Biochemist: Which surface of the target does this binder cover?

Structural biologist: A patch of beta strands and the adjoining loops, one rich in leucines and another polar, on UPF0235 protein AB198_00365 from the Patescibacteria group. The 74-residue minibinder meets it mainly with two strands and two helices. All structures and changes in binding here are computed, not measured.

Biochemist: The target sequence is: MRIVVKVKPSSKKEGVERLTQSTLDLGLSKEMDVYKVLVKEPPVDGKVNRAVVKALSEYFEVSPSLITLIKGETSKNKVFEILK

The starting binder, our first parent, is: GPSISQYFVLEAPQSEEEYKEQLEDSKEELRKLNAVEEDFKKIERIVKEFYELVKKEGIKNKYVLFEIPIELNN

Folding the sequences together gives this model.
Amino acid sequence: MRIVVKVKPSSKKEGVERLTQSTLDLGLSKEMDVYKVLVKEPPVDGKVNRAVVKALSEYFEVSPSLITLIKGETSKNKVFEILK
Amino acid sequence: GPSISQYFVLEAPQSEEEYKEQLEDSKEELRKLNAVEEDFKKIERIVKEFYELVKKEGIKNKYVLFEIPIELNN
Repeated sequence: MRIVVKVKPSSKKEGVERLTQSTLDLGLSKEMDVYKVLVKEPPVDGKVNRAVVKALSEYFEVSPSLITLIKGETSKNKVFEILK
Repeated sequence: GPSISQYFVLEAPQSEEEYKEQLEDSKEELRKLNAVEEDFKKIERIVKEFYELVKKEGIKNKYVLFEIPIELNN
């Protein structure tokens, strides 16, 4: 399963929220599940990425080893693959 | 040449301030990738069109997802 993650770093709250995709047709929308992930870590890429993996692991109840960053190493818009 | 697809998630901006913030954030993402002027024009158009639609339709708590292919090299 591949998901898109919008990361909000340096947040006062931690959490994972599944976003509701717009039904608006701009001709650009893709059919992938999108999650907003709030992390307390600053936008130092290594720290944010590890915090996001931990948050997704807890949310989906899967081992962190089954969660792989596919795209967006330095971006707030990331793609992860989750096995299972 | 080879390219990478950069994904963008736009949340429905509820004010001009949110629209401008999201536009600048999107441009910063493109700068990190050394995107060309055409890509900046695409992102400006998409972000503006979405905000206009949000205002027209009264949209809340929605997002759009899109992808821009960015050429990696010379």

True or false: with Tyr7Thr and Val9Trp, the binder no longer binds as well as the parent.

Structural biologist: True, predicted binding is far worse. In the parent's first strand, Tyr7 rests against target Lys30, Met32, Lys71 and Val79, while Val9 makes backbone hydrogen bonds to target Lys6 and Asn77. The variant cannot be placed reliably, so neither swap can be singled out. The parent stays until a variant beats it.

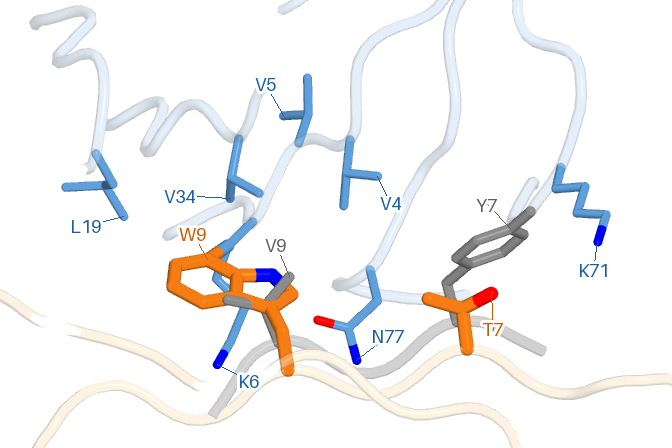
Tyr7Thr and Val9Trp near target Lys6, Val34 and Lys71, with old side chains gray, new ones orange and target residues blue. Throughout, dashed lines are the polar contacts of just the one model drawn; the text goes by what most predictions agree on, which may be fewer bonds.

Biochemist: Would Glu11Trp with Glu29Pro make a stronger or weaker candidate?

Structural biologist: Far weaker, by prediction. Binder position 11 trades a salt bridge with target Lys36 for contact with Leu19. In the first helix, Pro29 loses the hydrogen bonds to target Ser75 and the Lys76 backbone, and may distort that helix. The binder's first strand also loses hydrogen bonds to the target.

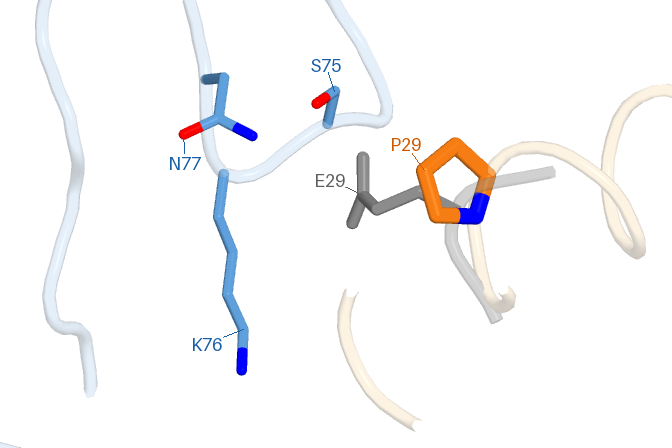
Glu29Pro beside target Ser75, Lys76 and Asn77.

Biochemist: Does Leu65Ala tend to improve or spoil binding?

Structural biologist: It tends to spoil it in the model. Leu65, on the binder's second strand, nestles against target Val4, Lys30 and Val34 and pairs with the Lys30 backbone. Alanine only grazes the surface, probably leaving a hydrophobic patch unfilled.

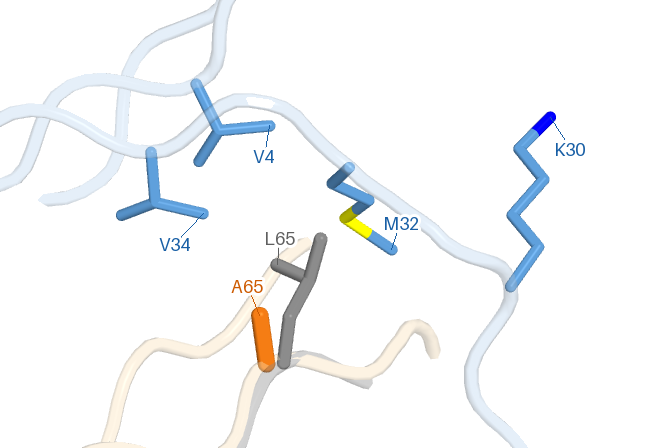
Leu65Ala with target Val4, Lys30, Met32 and Val34.

Biochemist: True or false: Lys62Leu with Phe66Ile weakens binding.

Structural biologist: False; it is predicted to bind about as well. Binder loop residue 62 shifts from target Ser22 to Gln21 and Leu26, while Ile66 loses phenylalanine's contact with target Leu28. Some other contacts also go, so the gains may offset the losses.

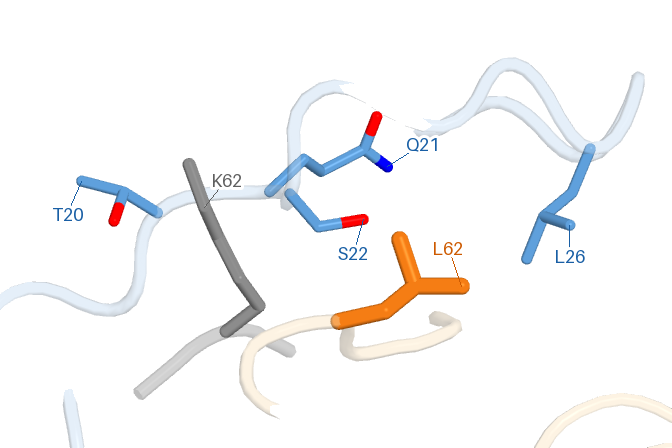
Lys62Leu near target Gln21, Ser22 and Leu26.

Biochemist: Is Val64His a stronger or weaker candidate?

Structural biologist: Neither; it seems equivalent in the predictions. Histidine keeps valine's contact with target Leu26 and adds Ser29. Target Leu28 gains a backbone hydrogen bond with binder Glu67 but loses touch with binder Ile46.

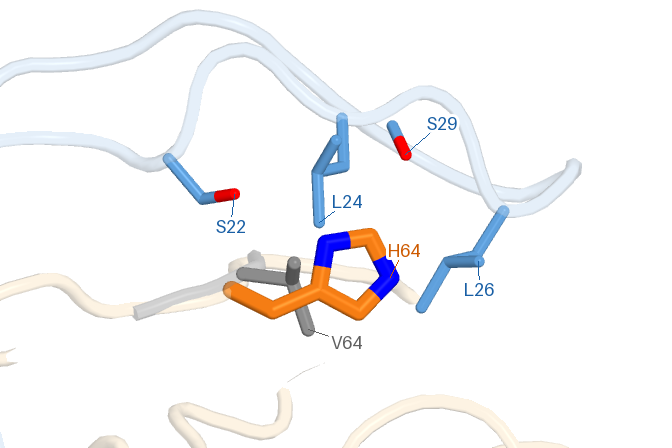
Val64His alongside target Leu26 and Ser29.

Biochemist: Do Glu11Asp and Ile59Phe together improve or spoil binding?

Structural biologist: They are expected to spoil it. The shorter Asp11 retains the salt bridge to target Lys36 but no longer lies snugly against it. In the binder's loop, Phe59 loses isoleucine's hold on target Leu24. Either loss could be responsible.

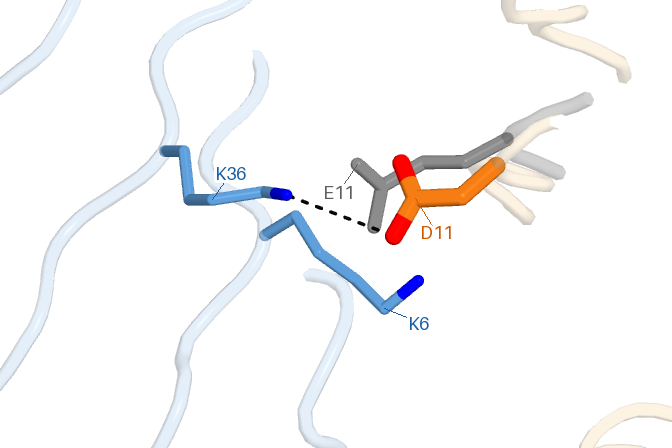
Glu11Asp with target Lys6 and Lys36.

Biochemist: True or false: with Leu53Gln, binding falls below the parent's.

Structural biologist: False; modelled binding is about the same. On the binder's second helix, glutamine leans on target Leu24 as leucine does, perhaps using the nonpolar stem of its side chain.

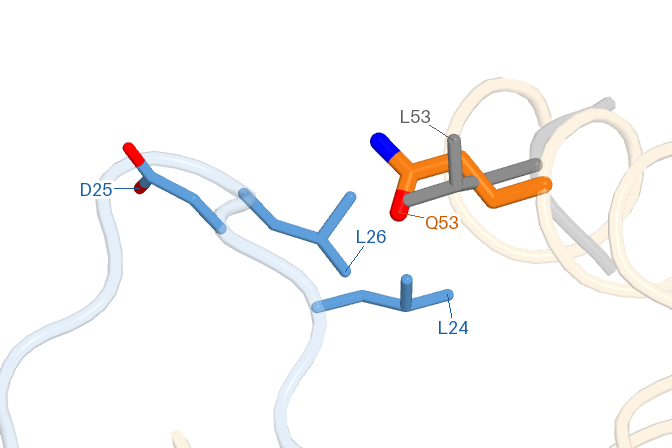
Leu53Gln near target Leu24 and Leu26.

Biochemist: Would Glu11Trp with Val64Phe be stronger or weaker?

Structural biologist: Weaker, the prediction suggests. Phe64 keeps target Leu26 and also reaches Leu28, but Trp11 gives up the salt bridge to target Lys36 and finds no lasting partner. Each variant so far that replaces Glu11 fares worse, though always with a second swap present.

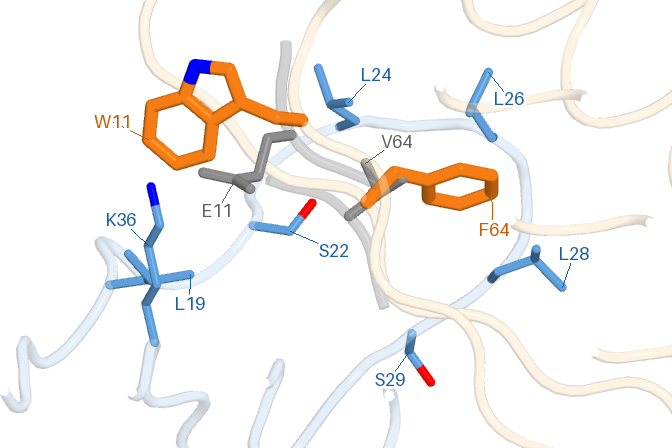
Glu11Trp and Val64Phe with target Leu26, Leu28 and Lys36.

Biochemist: Does Tyr7Phe improve or spoil binding?

Structural biologist: It seems to do neither in the model. The ring still lies against target Met32, Lys71 and Val79, exchanges Lys30 for Val4, and the residue gains a backbone hydrogen bond to target Asn77. The hydroxyl therefore looks dispensable.

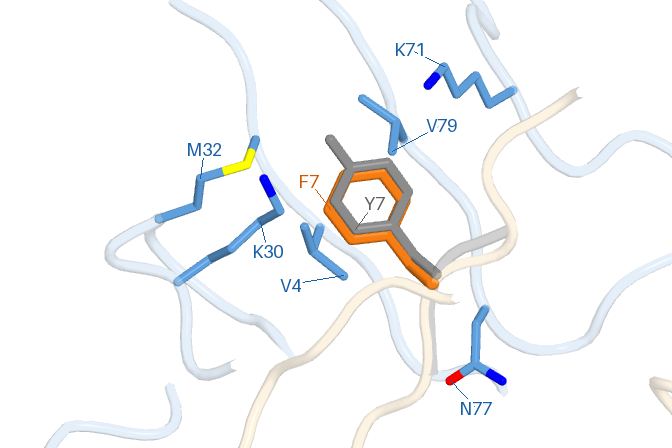
Tyr7Phe among target Val4, Met32, Lys71 and Val79.

Biochemist: True or false: the Phe8Ala variant binds less well.

Structural biologist: True, and the predicted drop is large. The contacts hardly explain it: either residue only brushes target Asn77, and binder Tyr7 loses target Lys71. Phe8 may support the binder's own fold, since neighbouring side chains on a strand point in opposite directions.

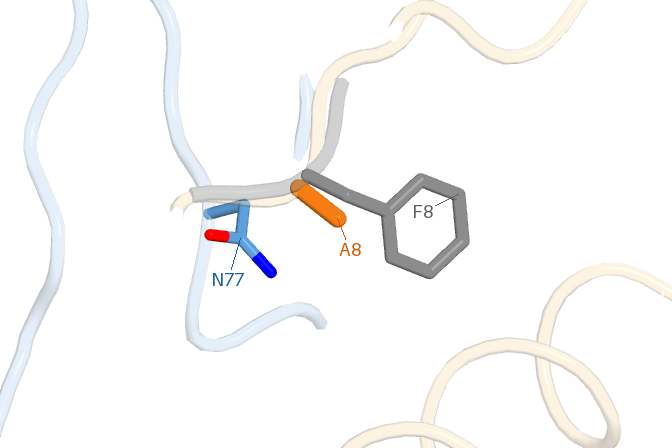
Phe8Ala next to target Asn77.

Biochemist: Would Val64Met with Leu65Phe be a stronger or weaker candidate?

Structural biologist: Weaker, as computed. Met64 loses target Leu26. Phe65 keeps leucine's neighbours and adds target Met32, but loses the backbone pairing with target Lys30. The extra bulk may unsettle the strand, though neither swap is tested alone.

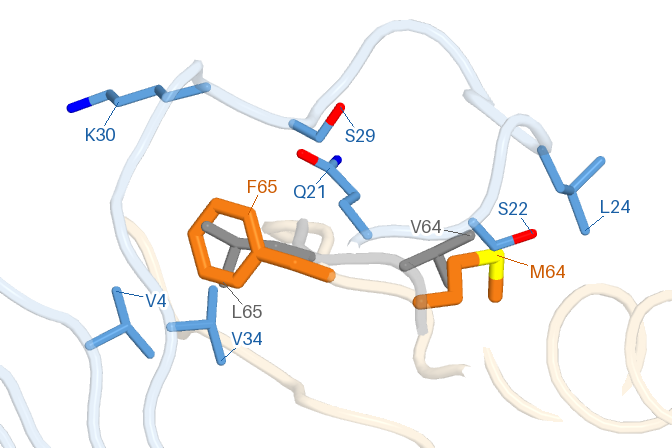
Val64Met and Leu65Phe near target Val4, Lys30 and Val34.

Biochemist: Does Glu29Asp tend to improve or spoil binding?

Structural biologist: It tends to improve predicted binding, and this variant becomes the parent. Asp29 still touches and hydrogen-bonds to target Ser75, but drops the bond to the Lys76 backbone. Binder Asp25 and Lys32 now settle against target Lys76 and Thr74 respectively, and binder Ser5 gains a backbone hydrogen bond to target Lys71. The shorter acid may seat the helix better, outweighing a lost salt bridge between binder Glu67 and target Lys30.

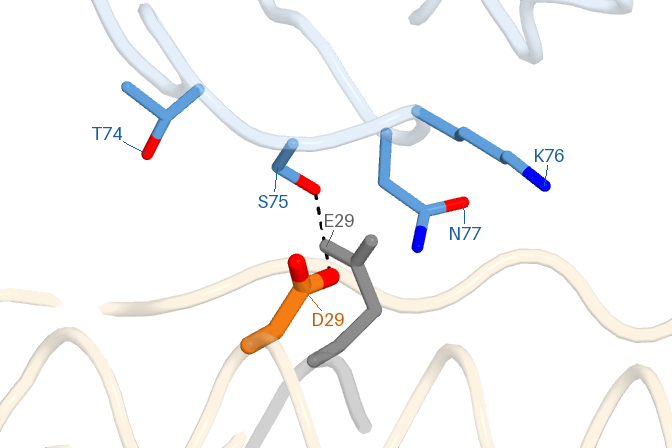
Glu29Asp beside target Thr74, Ser75 and Lys76.

Biochemist: True or false: with Asp25Gly and Tyr63Phe, binding falls short of this new parent's.

Structural biologist: True, it is predicted to bind less well. Gly25 loses aspartate's contact and salt bridge with target Lys76, and glycine can loosen a helix. Phe63 preserves tyrosine's contacts with target Leu19, Thr20, Gln21 and Val34, so I suspect the glycine, without proof.

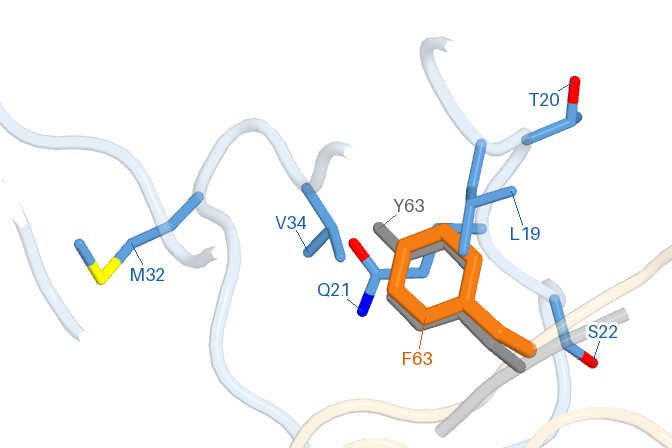
Tyr63Phe with target Leu19, Thr20, Gln21 and Val34.

Biochemist: Is Tyr7Arg stronger or weaker?

Structural biologist: Much weaker in the model. Arginine keeps target Val79 but loses Met32 and brings a positive charge close to target Lys71, whose hydrogen bond with binder Ser5 disappears. Repulsion and the missing ring probably both matter, given that phenylalanine is tolerated.

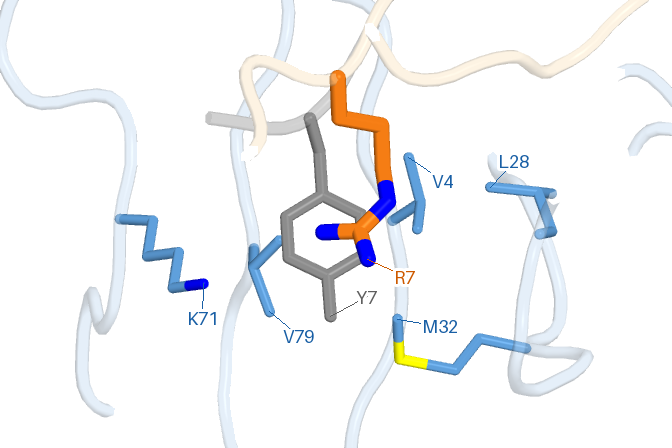
Tyr7Arg near target Met32, Lys71 and Val79.

Biochemist: Does Asp25Glu improve or spoil binding?

Structural biologist: Neither, by prediction. Glutamate maintains the contact and salt bridge with target Lys76, suggesting that either acid serves. A new salt bridge between binder Glu11 and target Lys8 brings no evident benefit.

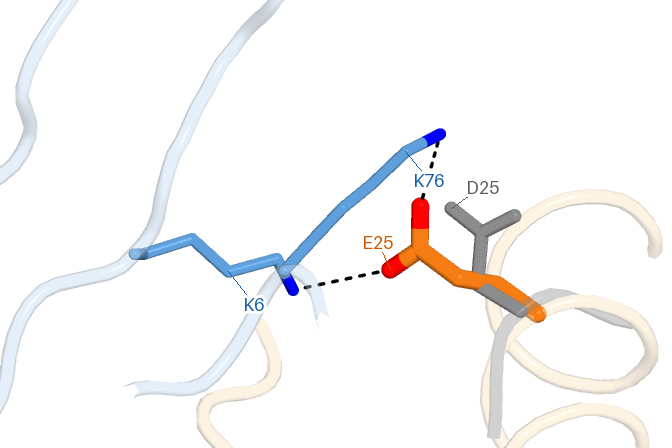
Asp25Glu with target Lys6 and Lys76.

Biochemist: True or false: with Lys62Glu and Tyr63Val, the binder no longer matches the parent in binding.

Structural biologist: False; it is predicted to bind better, and both swaps join the parent. Glu62 adds a hydrogen bond to target Ser22, which lysine only touches. Val63 keeps target Leu19 and Gln21, gives up Val34, and pairs its backbone with Thr20 as well as Ser22. Binder Leu53 and Val64 reach target Leu26 and Leu28 respectively, though the first helix loses some contact. The new side-chain bond or valine's preference for strands could each contribute.

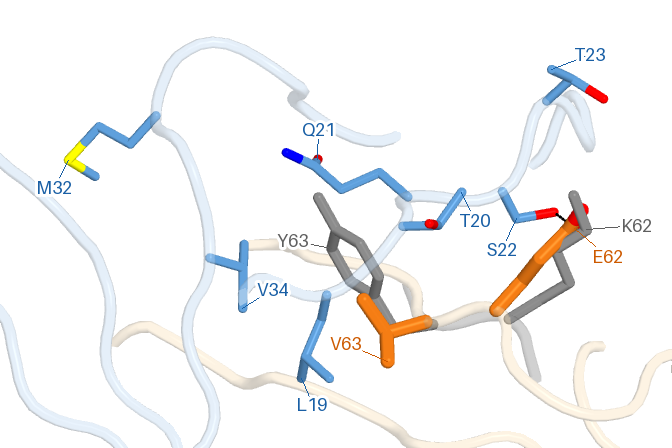
Lys62Glu and Tyr63Val along target Leu19, Thr20, Gln21 and Ser22.

Biochemist: Would Val9Ala with Val63Tyr be stronger or weaker?

Structural biologist: Far weaker, according to the model. Ala9 keeps its backbone hydrogen bonds and target Val34, but no longer presses against target Lys6. Tyr63 recovers its broader contacts, while binder Val64 loses target Leu28. Earlier parents accommodate Tyr63, which hints that Ala9 is costly, but the swaps are not separated.

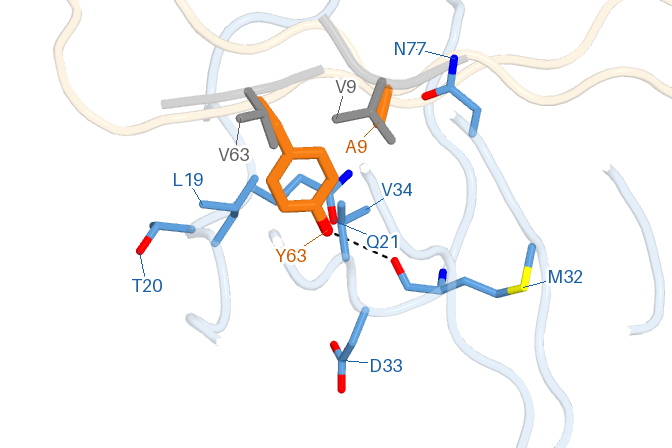
Val9Ala and Val63Tyr near target Leu19, Met32, Val34 and Asn77.

Biochemist: Which design is best overall?

Structural biologist: The one carrying Glu29Asp, Lys62Glu and Tyr63Val. It is predicted to bind far better than the start, with a confidently modelled interface.

Its sequence is: GPSISQYFVLEAPQSEEEYKEQLEDSKEDLRKLNAVEEDFKKIERIVKEFYELVKKEGIKNEVVLFEIPIELNN

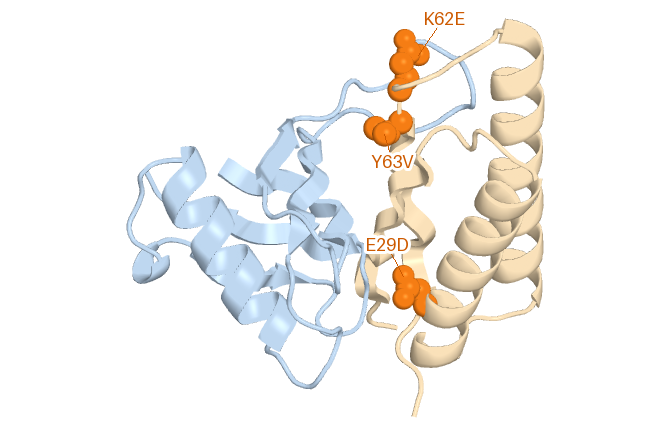
The final complex, with the target pale blue, the binder pale orange and side chains that differ from the start as orange spheres.

Biochemist: What does this target want from a binder?

Structural biologist: The predictions favor two strands anchored by backbone hydrogen bonds and well-fitted nonpolar side chains. On the first, that means an aromatic ring at 7 against target Met32, Lys71 and Val79, and Phe8 despite its scant contact. Paired swaps also suggest keeping Val9, and Glu11 for target Lys36. Around the second, they favor Glu62 with Val63 near target Ser22, and Leu65 over target Val4 and Val34.

On the first helix, they favor an acid at 25 for target Lys76 and the shorter acid at 29 for target Ser75. Nonpolar binder residues, including Phe50 and Ile59, cover the target's leucine-rich loop, although binder positions 53 and 64 tolerate glutamine and histidine respectively. The predictions argue against arginine at 7 and alanine at 8 or 65 and, less certainly, against glycine or proline in the first helix.